# Interface substitutions in a minibinder against a Deinococcus MPN domain-containing protein

A loop phenylalanine marked the binding site on the Deinococcus MPN domain-containing protein, where it met both the first helix and the C-terminal tail of a three-helix, 63-residue minibinder. Nothing was measured in the laboratory: the structures were predicted, and each effect was judged from the computed interface.

Target sequence: MILRIPEVLWKELWSHAFRDAPRECVGLLAGNGNLVQAVYPLINVAHDPTRQYFADPQRLVRAMKVMQSEGMELLGIYHSHPNGPSVPSMTDVRNAEYDVPYLILNLRDAEVGAYLLPSKEQVDVQVA

Starting binder: DEILDKIISFLQKLKEKFDNKDDKEIKELFRKMADKILEEIKHDDNFEKYSKIFQNILKIIFR

The predicted pose of the binder on its target:
Amino acid sequence: MILRIPEVLWKELWSHAFRDAPRECVGLLAGNGNLVQAVYPLINVAHDPTRQYFADPQRLVRAMKVMQSEGMELLGIYHSHPNGPSVPSMTDVRNAEYDVPYLILNLRDAEVGAYLLPSKEQVDVQVA
Amino acid sequence: DEILDKIISFLQKLKEKFDNKDDKEIKELFRKMADKILEEIKHDDNFEKYSKIFQNILKIIFR
Repeated sequence: MILRIPEVLWKELWSHAFRDAPRECVGLLAGNGNLVQAVYPLINVAHDPTRQYFADPQRLVRAMKVMQSEGMELLGIYHSHPNGPSVPSMTDVRNAEYDVPYLILNLRDAEVGAYLLPSKEQVDVQVA
Repeated sequence: DEILDKIISFLQKLKEKFDNKDDKEIKELFRKMADKILEEIKHDDNFEKYSKIFQNILKIIFR
């Protein structure tokens, strides 16, 4: 599976992740087919945001509404690990119900992992 | 949108419980409430729109 992310949106992902560090960030990738056309940064309101995230419900629902009104589909979910790793945990796999790529931005090592969960199939992210 | 406002309010309550319960329990609470709402609107022309939103929320809301 290939997910295509324009360079300007790719930079937006990293900007969000670094801006929020040491808190985990979370956001959405939207578009059509395999081409990302928009990034929806969300707000992490978890009690322990350095080790987990909980997306702010109002911001999340608003993003869903905008995505639908613009005829876009959810193409991926991204979140950051300020201290790594770039791979999903066993808990992530066990509880996952993802039919879209799940991107993990490892800020410590400047690495990205992208997976379909729970299968752990790697996703090829192409930045252009 | 009265249904989406209801979901937002419920998710705010789940956020308060998130620190005291495991992930599976929180997702199950959301799933039960979402199913209840979907049953109430099963004949609504917007049923599939809400069903998709609720499924996506479940995928995204927390880790």

Binder helix 1 ran past that phenylalanine, target F54, and along target P57, V61 and K65. Helix 3 placed I60 in a hydrophobic pocket around target L28, L60 and I77, and the tail followed the backbone of target Y53 to A55. Each mutant was compared with the template it came from, the best design at that point. Residues belong to the binder unless assigned to the target.

## Helix 3 and the adjoining tail

I53Q+L58Y+K59Y+F62W greatly decreased predicted affinity, and no reliable binding pose emerged. K59 had formed a salt bridge with target D99, which tyrosine could not replace, and tryptophan may have crowded target F54.

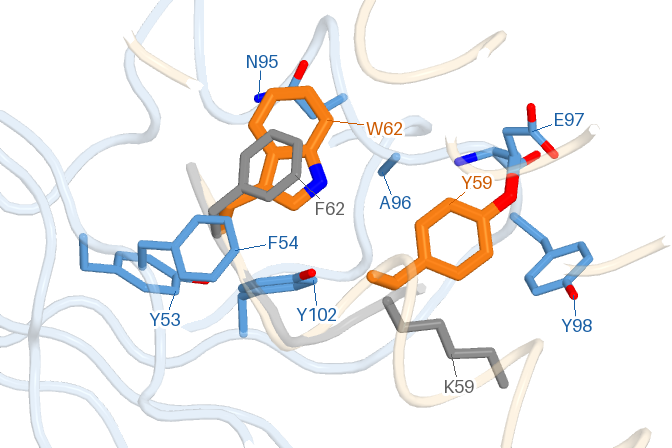
K59Y+F62W near target F54 and Y98, with old side chains gray, new ones orange and target residues blue. In every panel, a dashed line is a polar contact in that particular model; the text counts only contacts that most of the models share.

With N56I+K59V+I61W+F62Y, predicted affinity also fell steeply, leaving the binder's placement uncertain. The charge facing target D99 was again removed, and tryptophan may have been too large for the space I61 occupied against target F54, A55 and L60.

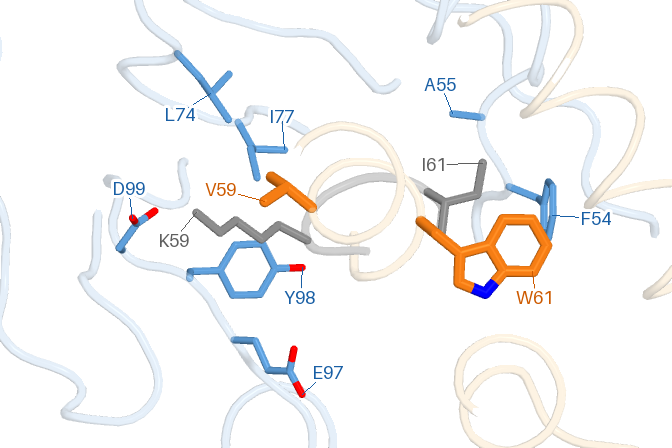
K59V+I61W, overlaid on the template pose, near target F54, A55 and D99.

R31Y+K49Q+I60M+F62V caused a large decrease in predicted affinity. R31 had paired with target E97 and I60 had filled the pocket, but without a dependable complex the loss could not be traced to either.

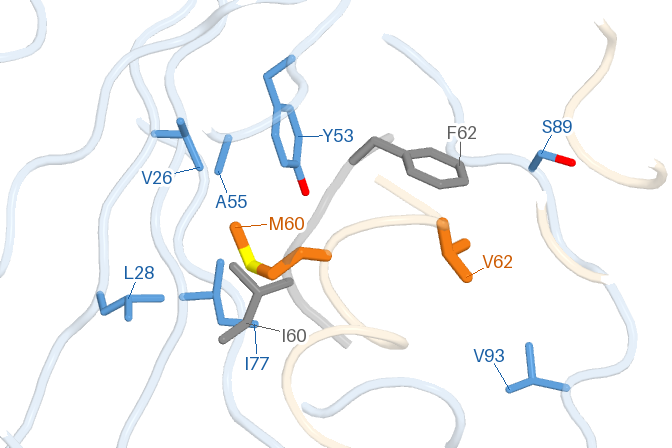
I60M+F62V near target L28, Y53 and I77.

Predicted affinity decreased for D19N+D23E+K49N+I60L. The leucine still reached target L28, L60 and I77 but no longer M64 or L74. Backbone hydrogen bonds from positions 60 and 63 to target Y53 disappeared, and N19 only grazed target H47. The pocket may prefer a β-branched side chain, although I60L was not tested alone.

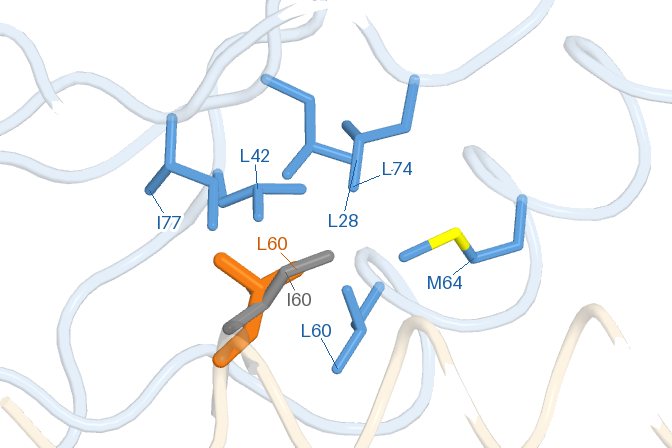
I60L among target L28, L60, M64, L74 and I77.

N56M+I61K sharply lowered predicted affinity and yielded no credible pose. N56 had rested on target M64 and L74, while I61 had covered a nonpolar patch that probably suited lysine's charge poorly.

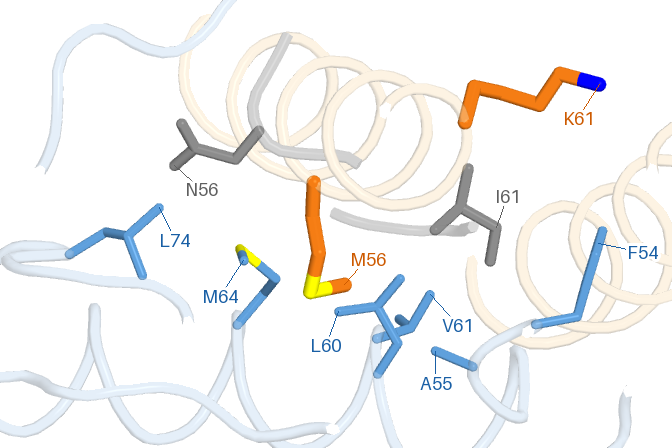
N56M+I61K, overlaid on the template pose, near target F54, L60 and M64.

## Helix contacts and the C-terminal residue

For L11S+I53L, the decrease in predicted affinity was large, and the binding mode was unresolved. L11 had lain against target P57 and I53 against target Q68. A small, polar serine would be expected to cover the proline ring less well.

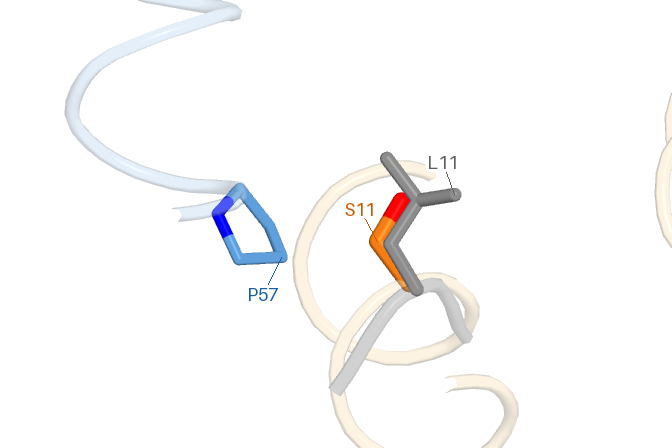
L11S, overlaid on the template pose, beside target P57.

L14A+R31V+L58D+R63N strongly decreased predicted affinity, with no trustworthy pose. The arginines had formed salt bridges, R31 with target E97 and R63 with target E24. Both leucines had been marginal to the interface, so their replacement may instead have disturbed the binder's fold.

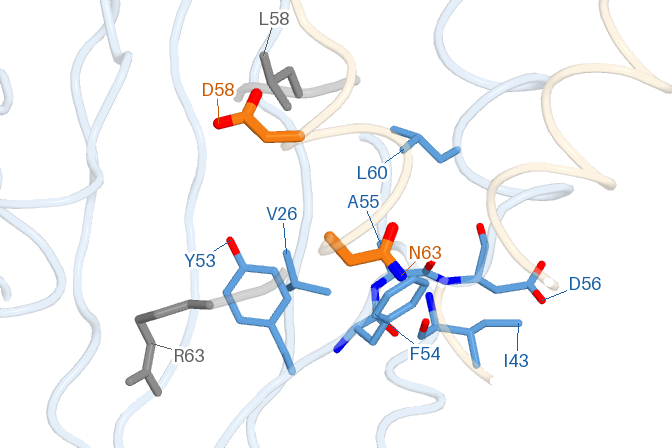
L58D+R63N, overlaid on the template pose, near target Y53, F54 and A55.

Predicted affinity dropped far below the template's with L4K+R31L+I57V+R63K, and the binder could not be placed reliably. Plausible causes included a new charge beside target V61 and K65, where L4 had packed, and removal of the R31 bridge to target E97.

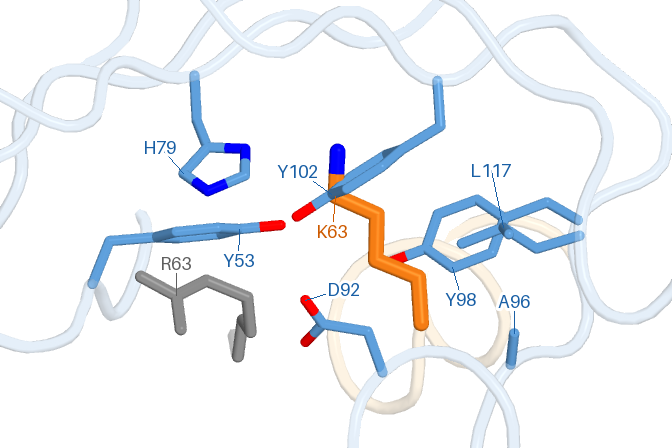
R63K, overlaid on the template pose, near target Y53, H79 and D92.

K15F+D19H+K49N+R63F produced a steep decrease in predicted affinity. F15 spread onto target A46 and H47, and H19 hydrogen-bonded to that histidine, but F18 left target Q52 and F54. F63 lost the arginine's bonds to target E24, Y53 and H79, suggesting that a rigid, nonpolar ring fitted this polar corner badly.

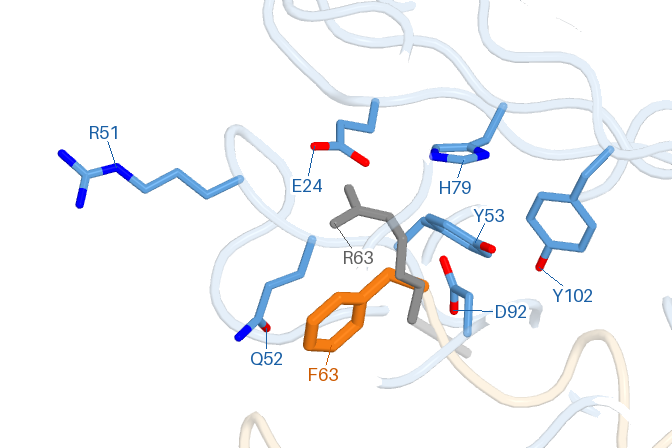
R63F near target E24, Y53, H79 and D92.

After I8W+K15I, predicted affinity was much lower and the pose indeterminate. I8 had sat against target Q58 and V61, possibly with too little room for tryptophan, although a contribution from K15I beside target V45 and F54 could not be excluded.

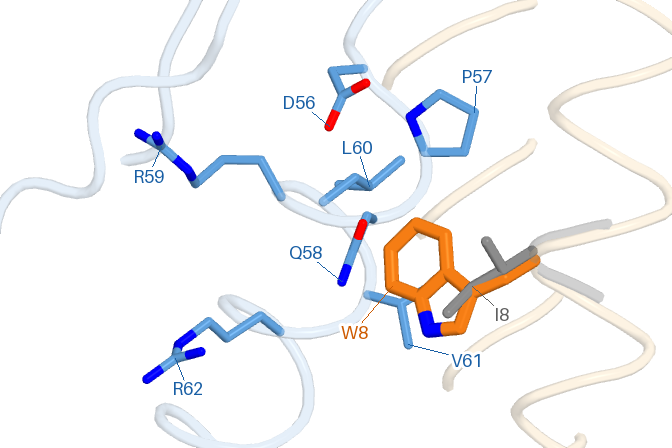
I8W, overlaid on the template pose, near target P57, Q58 and V61.

## Target F54 and its flanking surfaces

K24A+F62V increased predicted affinity and became the template. Valine preserved the contact with target F54 using less bulk, and A24 brushed target N95, whereas K24 had made no persistent contact. I8 gained target P57, while I60 lost target L74. These small changes did not clearly explain the increase.

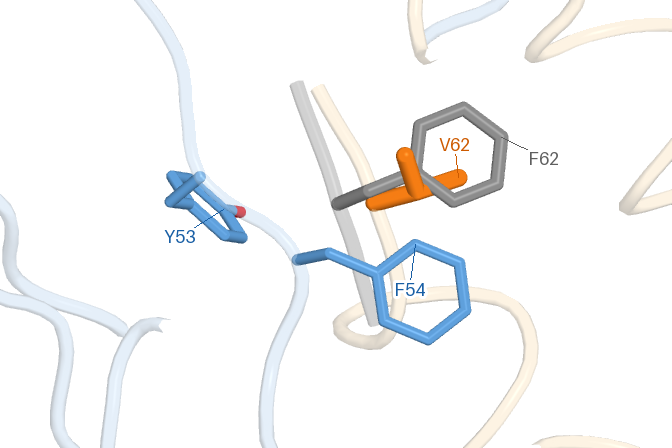
F62V beside target Y53 and F54.

On this template, L4F+L11F greatly reduced predicted affinity and gave no well-defined complex. The leucines had fitted along target P57, V61 and K65, where aromatic rings may have held the helices apart.

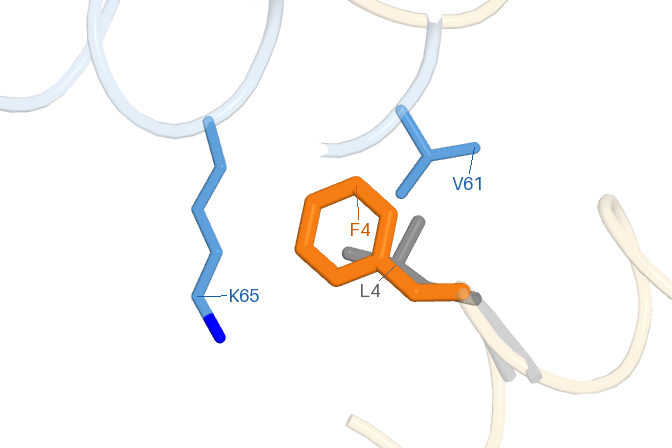
L4F beside target V61 and K65.

K27D+I61N led to a decrease in predicted affinity, and the binder shifted. N61 hydrogen-bonded through the backbone with target Y53 and Y102, giving up the isoleucine's packing on target F54 and backbone pairing with target A55. D27 lost a faint contact with target N95. As with I61K, the result was consistent with a need for hydrophobic packing at 61.

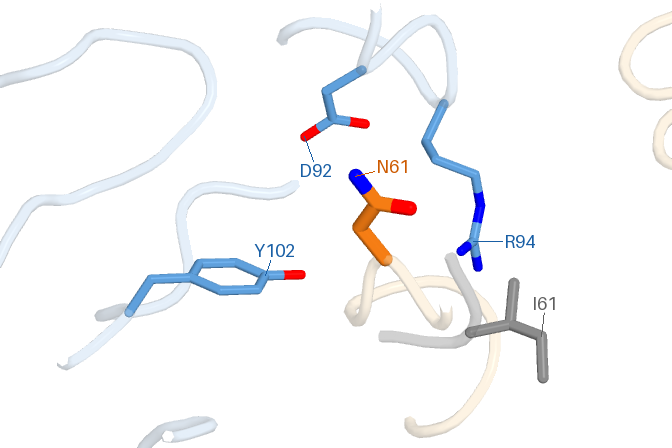
I61N near target D92, R94 and Y102, with the template overlaid on the new pose.

K52Q+R63M left predicted affinity essentially unchanged and was not retained. K52 had been only loosely engaged. Methionine lost the salt bridges to target E24 and D92 but kept the backbone bond to target Y53 and reached target Y102. This packing, with renewed I60 contacts to target M64 and L74, may have compensated.

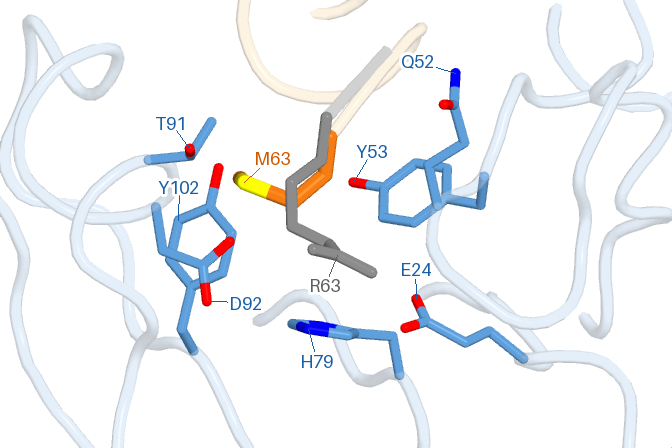
R63M near target E24, Y53, D92 and Y102.

I26E+K59T brought a large fall in predicted affinity and moved the binder. Glutamate abandoned the contact of I26 with target F54, while threonine stayed on target Y98 without the bridge to target D99. The I61 backbone also parted from target A55. Either substitution could have loosened the tail.

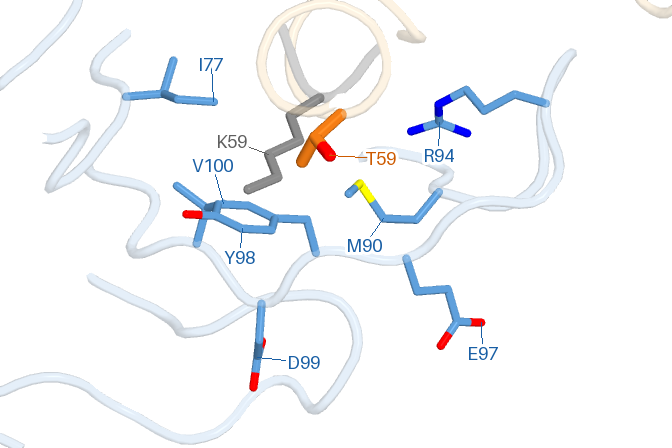
K59T near target Y98, D99 and V100.

## The target H47 loop, the pocket and the polar rim

With K15Q+D19I, predicted affinity increased, and both substitutions were carried forward. Glutamine kept the lysine's contacts with target V45 and F54 and added a side-chain hydrogen bond to target H47. I19 settled against the same ring, which aspartate had scarcely reached. Closer engagement of this histidine probably contributed.

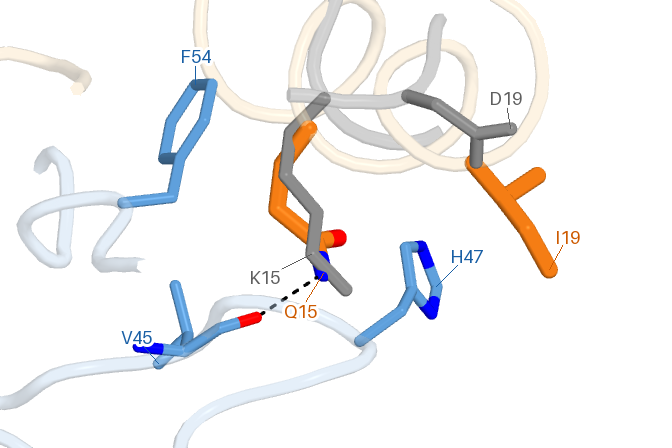
K15Q+D19I beside target V45, H47 and F54.

I8V+Q12K+F18H+I60V raised predicted affinity further, giving a new template. V8 and K12 retained their predecessors' partners, including target P57, while H18 kept target F54 but released target A46 and Q52. V60 remained in the pocket without its backbone bond to target Y53. The contacts offered no evident reason for the gain.

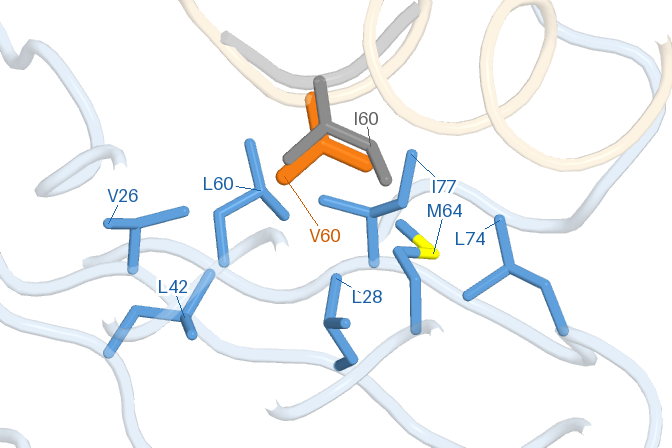
I60V among target L28, L60 and I77.

Predicted affinity held about level with I19N+R63N, so the template was kept. N19 still lay against target H47. N63 exchanged the salt bridges for hydrogen bonds to target D92, N95 and Y102 and backbone pairing with target Y53. This suggested that the earlier loss involving R63N owed more to its accompanying substitutions.

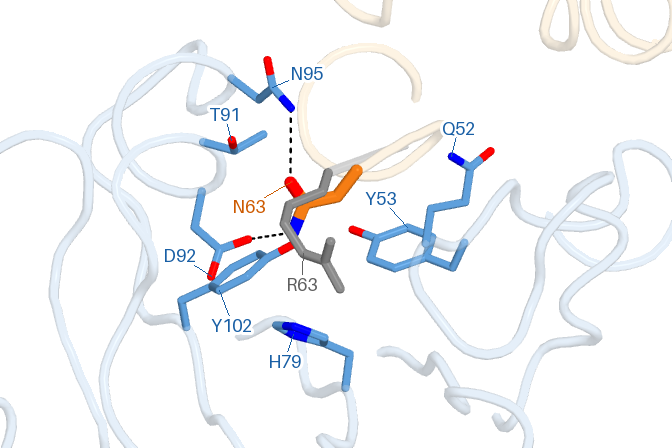
R63N near target Y53, D92, N95 and Y102.

L4A+Q15M+K49Q+K52G decreased predicted affinity severely. Alanine hardly reached target V61 and K65, methionine lost the hydrogen bonds to target V45 and H47, and glycine removed the bridge to target E73, perhaps also weakening helix 3. New contacts, including hydrogen bonds from Q49 to target Q68, apparently did not offset these losses.

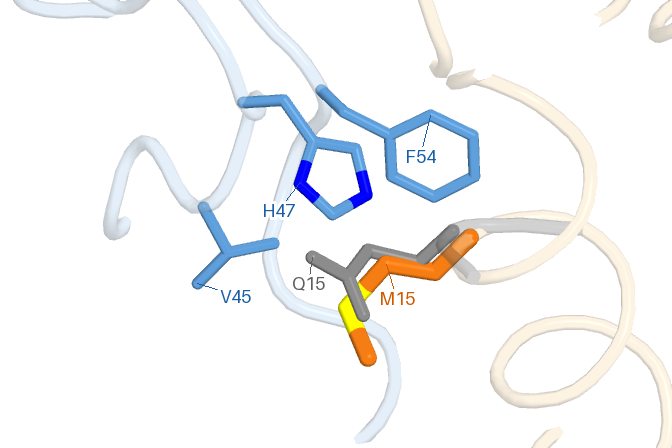
Q15M beside target V45, H47 and F54.

## The whole interface

The best design carried I8V+Q12K+K15Q+F18H+D19I+K24A+I60V+F62V. Its interface was modelled with confidence, and its predicted affinity was far above that of the starting binder.

Final binder: DEILDKIVSFLKKLQEKHINKDDAEIKELFRKMADKILEEIKHDDNFEKYSKIFQNILKVIVR

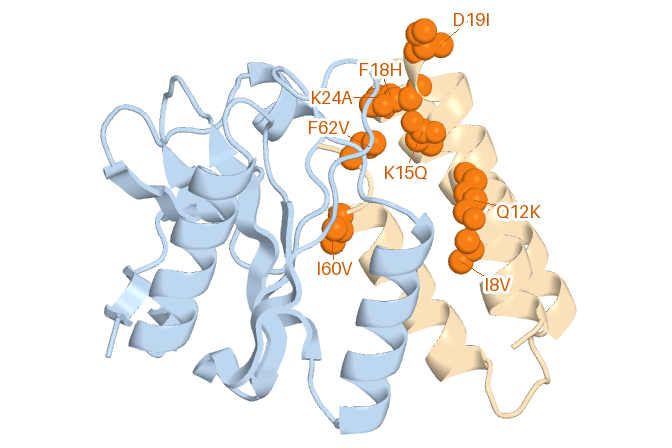
The final complex, with the target pale blue, the binder pale orange and side chains that differ from the start as orange spheres.

Because substitutions always came in groups, preferences at single positions remained inferences. The predictions favored moderate aliphatic side chains along target P57 to K65 (L4, V8 and L11), a β-branched valine or isoleucine at 60 in the pocket, and I61 packed on target F54 with its backbone paired to target A55. Valine sufficed at 62. Near target V45 and H47, they favored a hydrogen-bonding glutamine at 15 and a side chain at 19 that lay against the histidine.

At the rim, the best model kept R31, K52 and K59 opposite target E97, E73 and D99, respectively. Position 63 appeared not to need a charge, accepting methionine or asparagine when contact with target Y53 and D92 persisted. The predictions argued against mutants with aromatic residues at 4, 8, 11 or 63, truncation at 4 or 11, polar or oversized residues at 61, or loss of the positive charge at 31 or 59.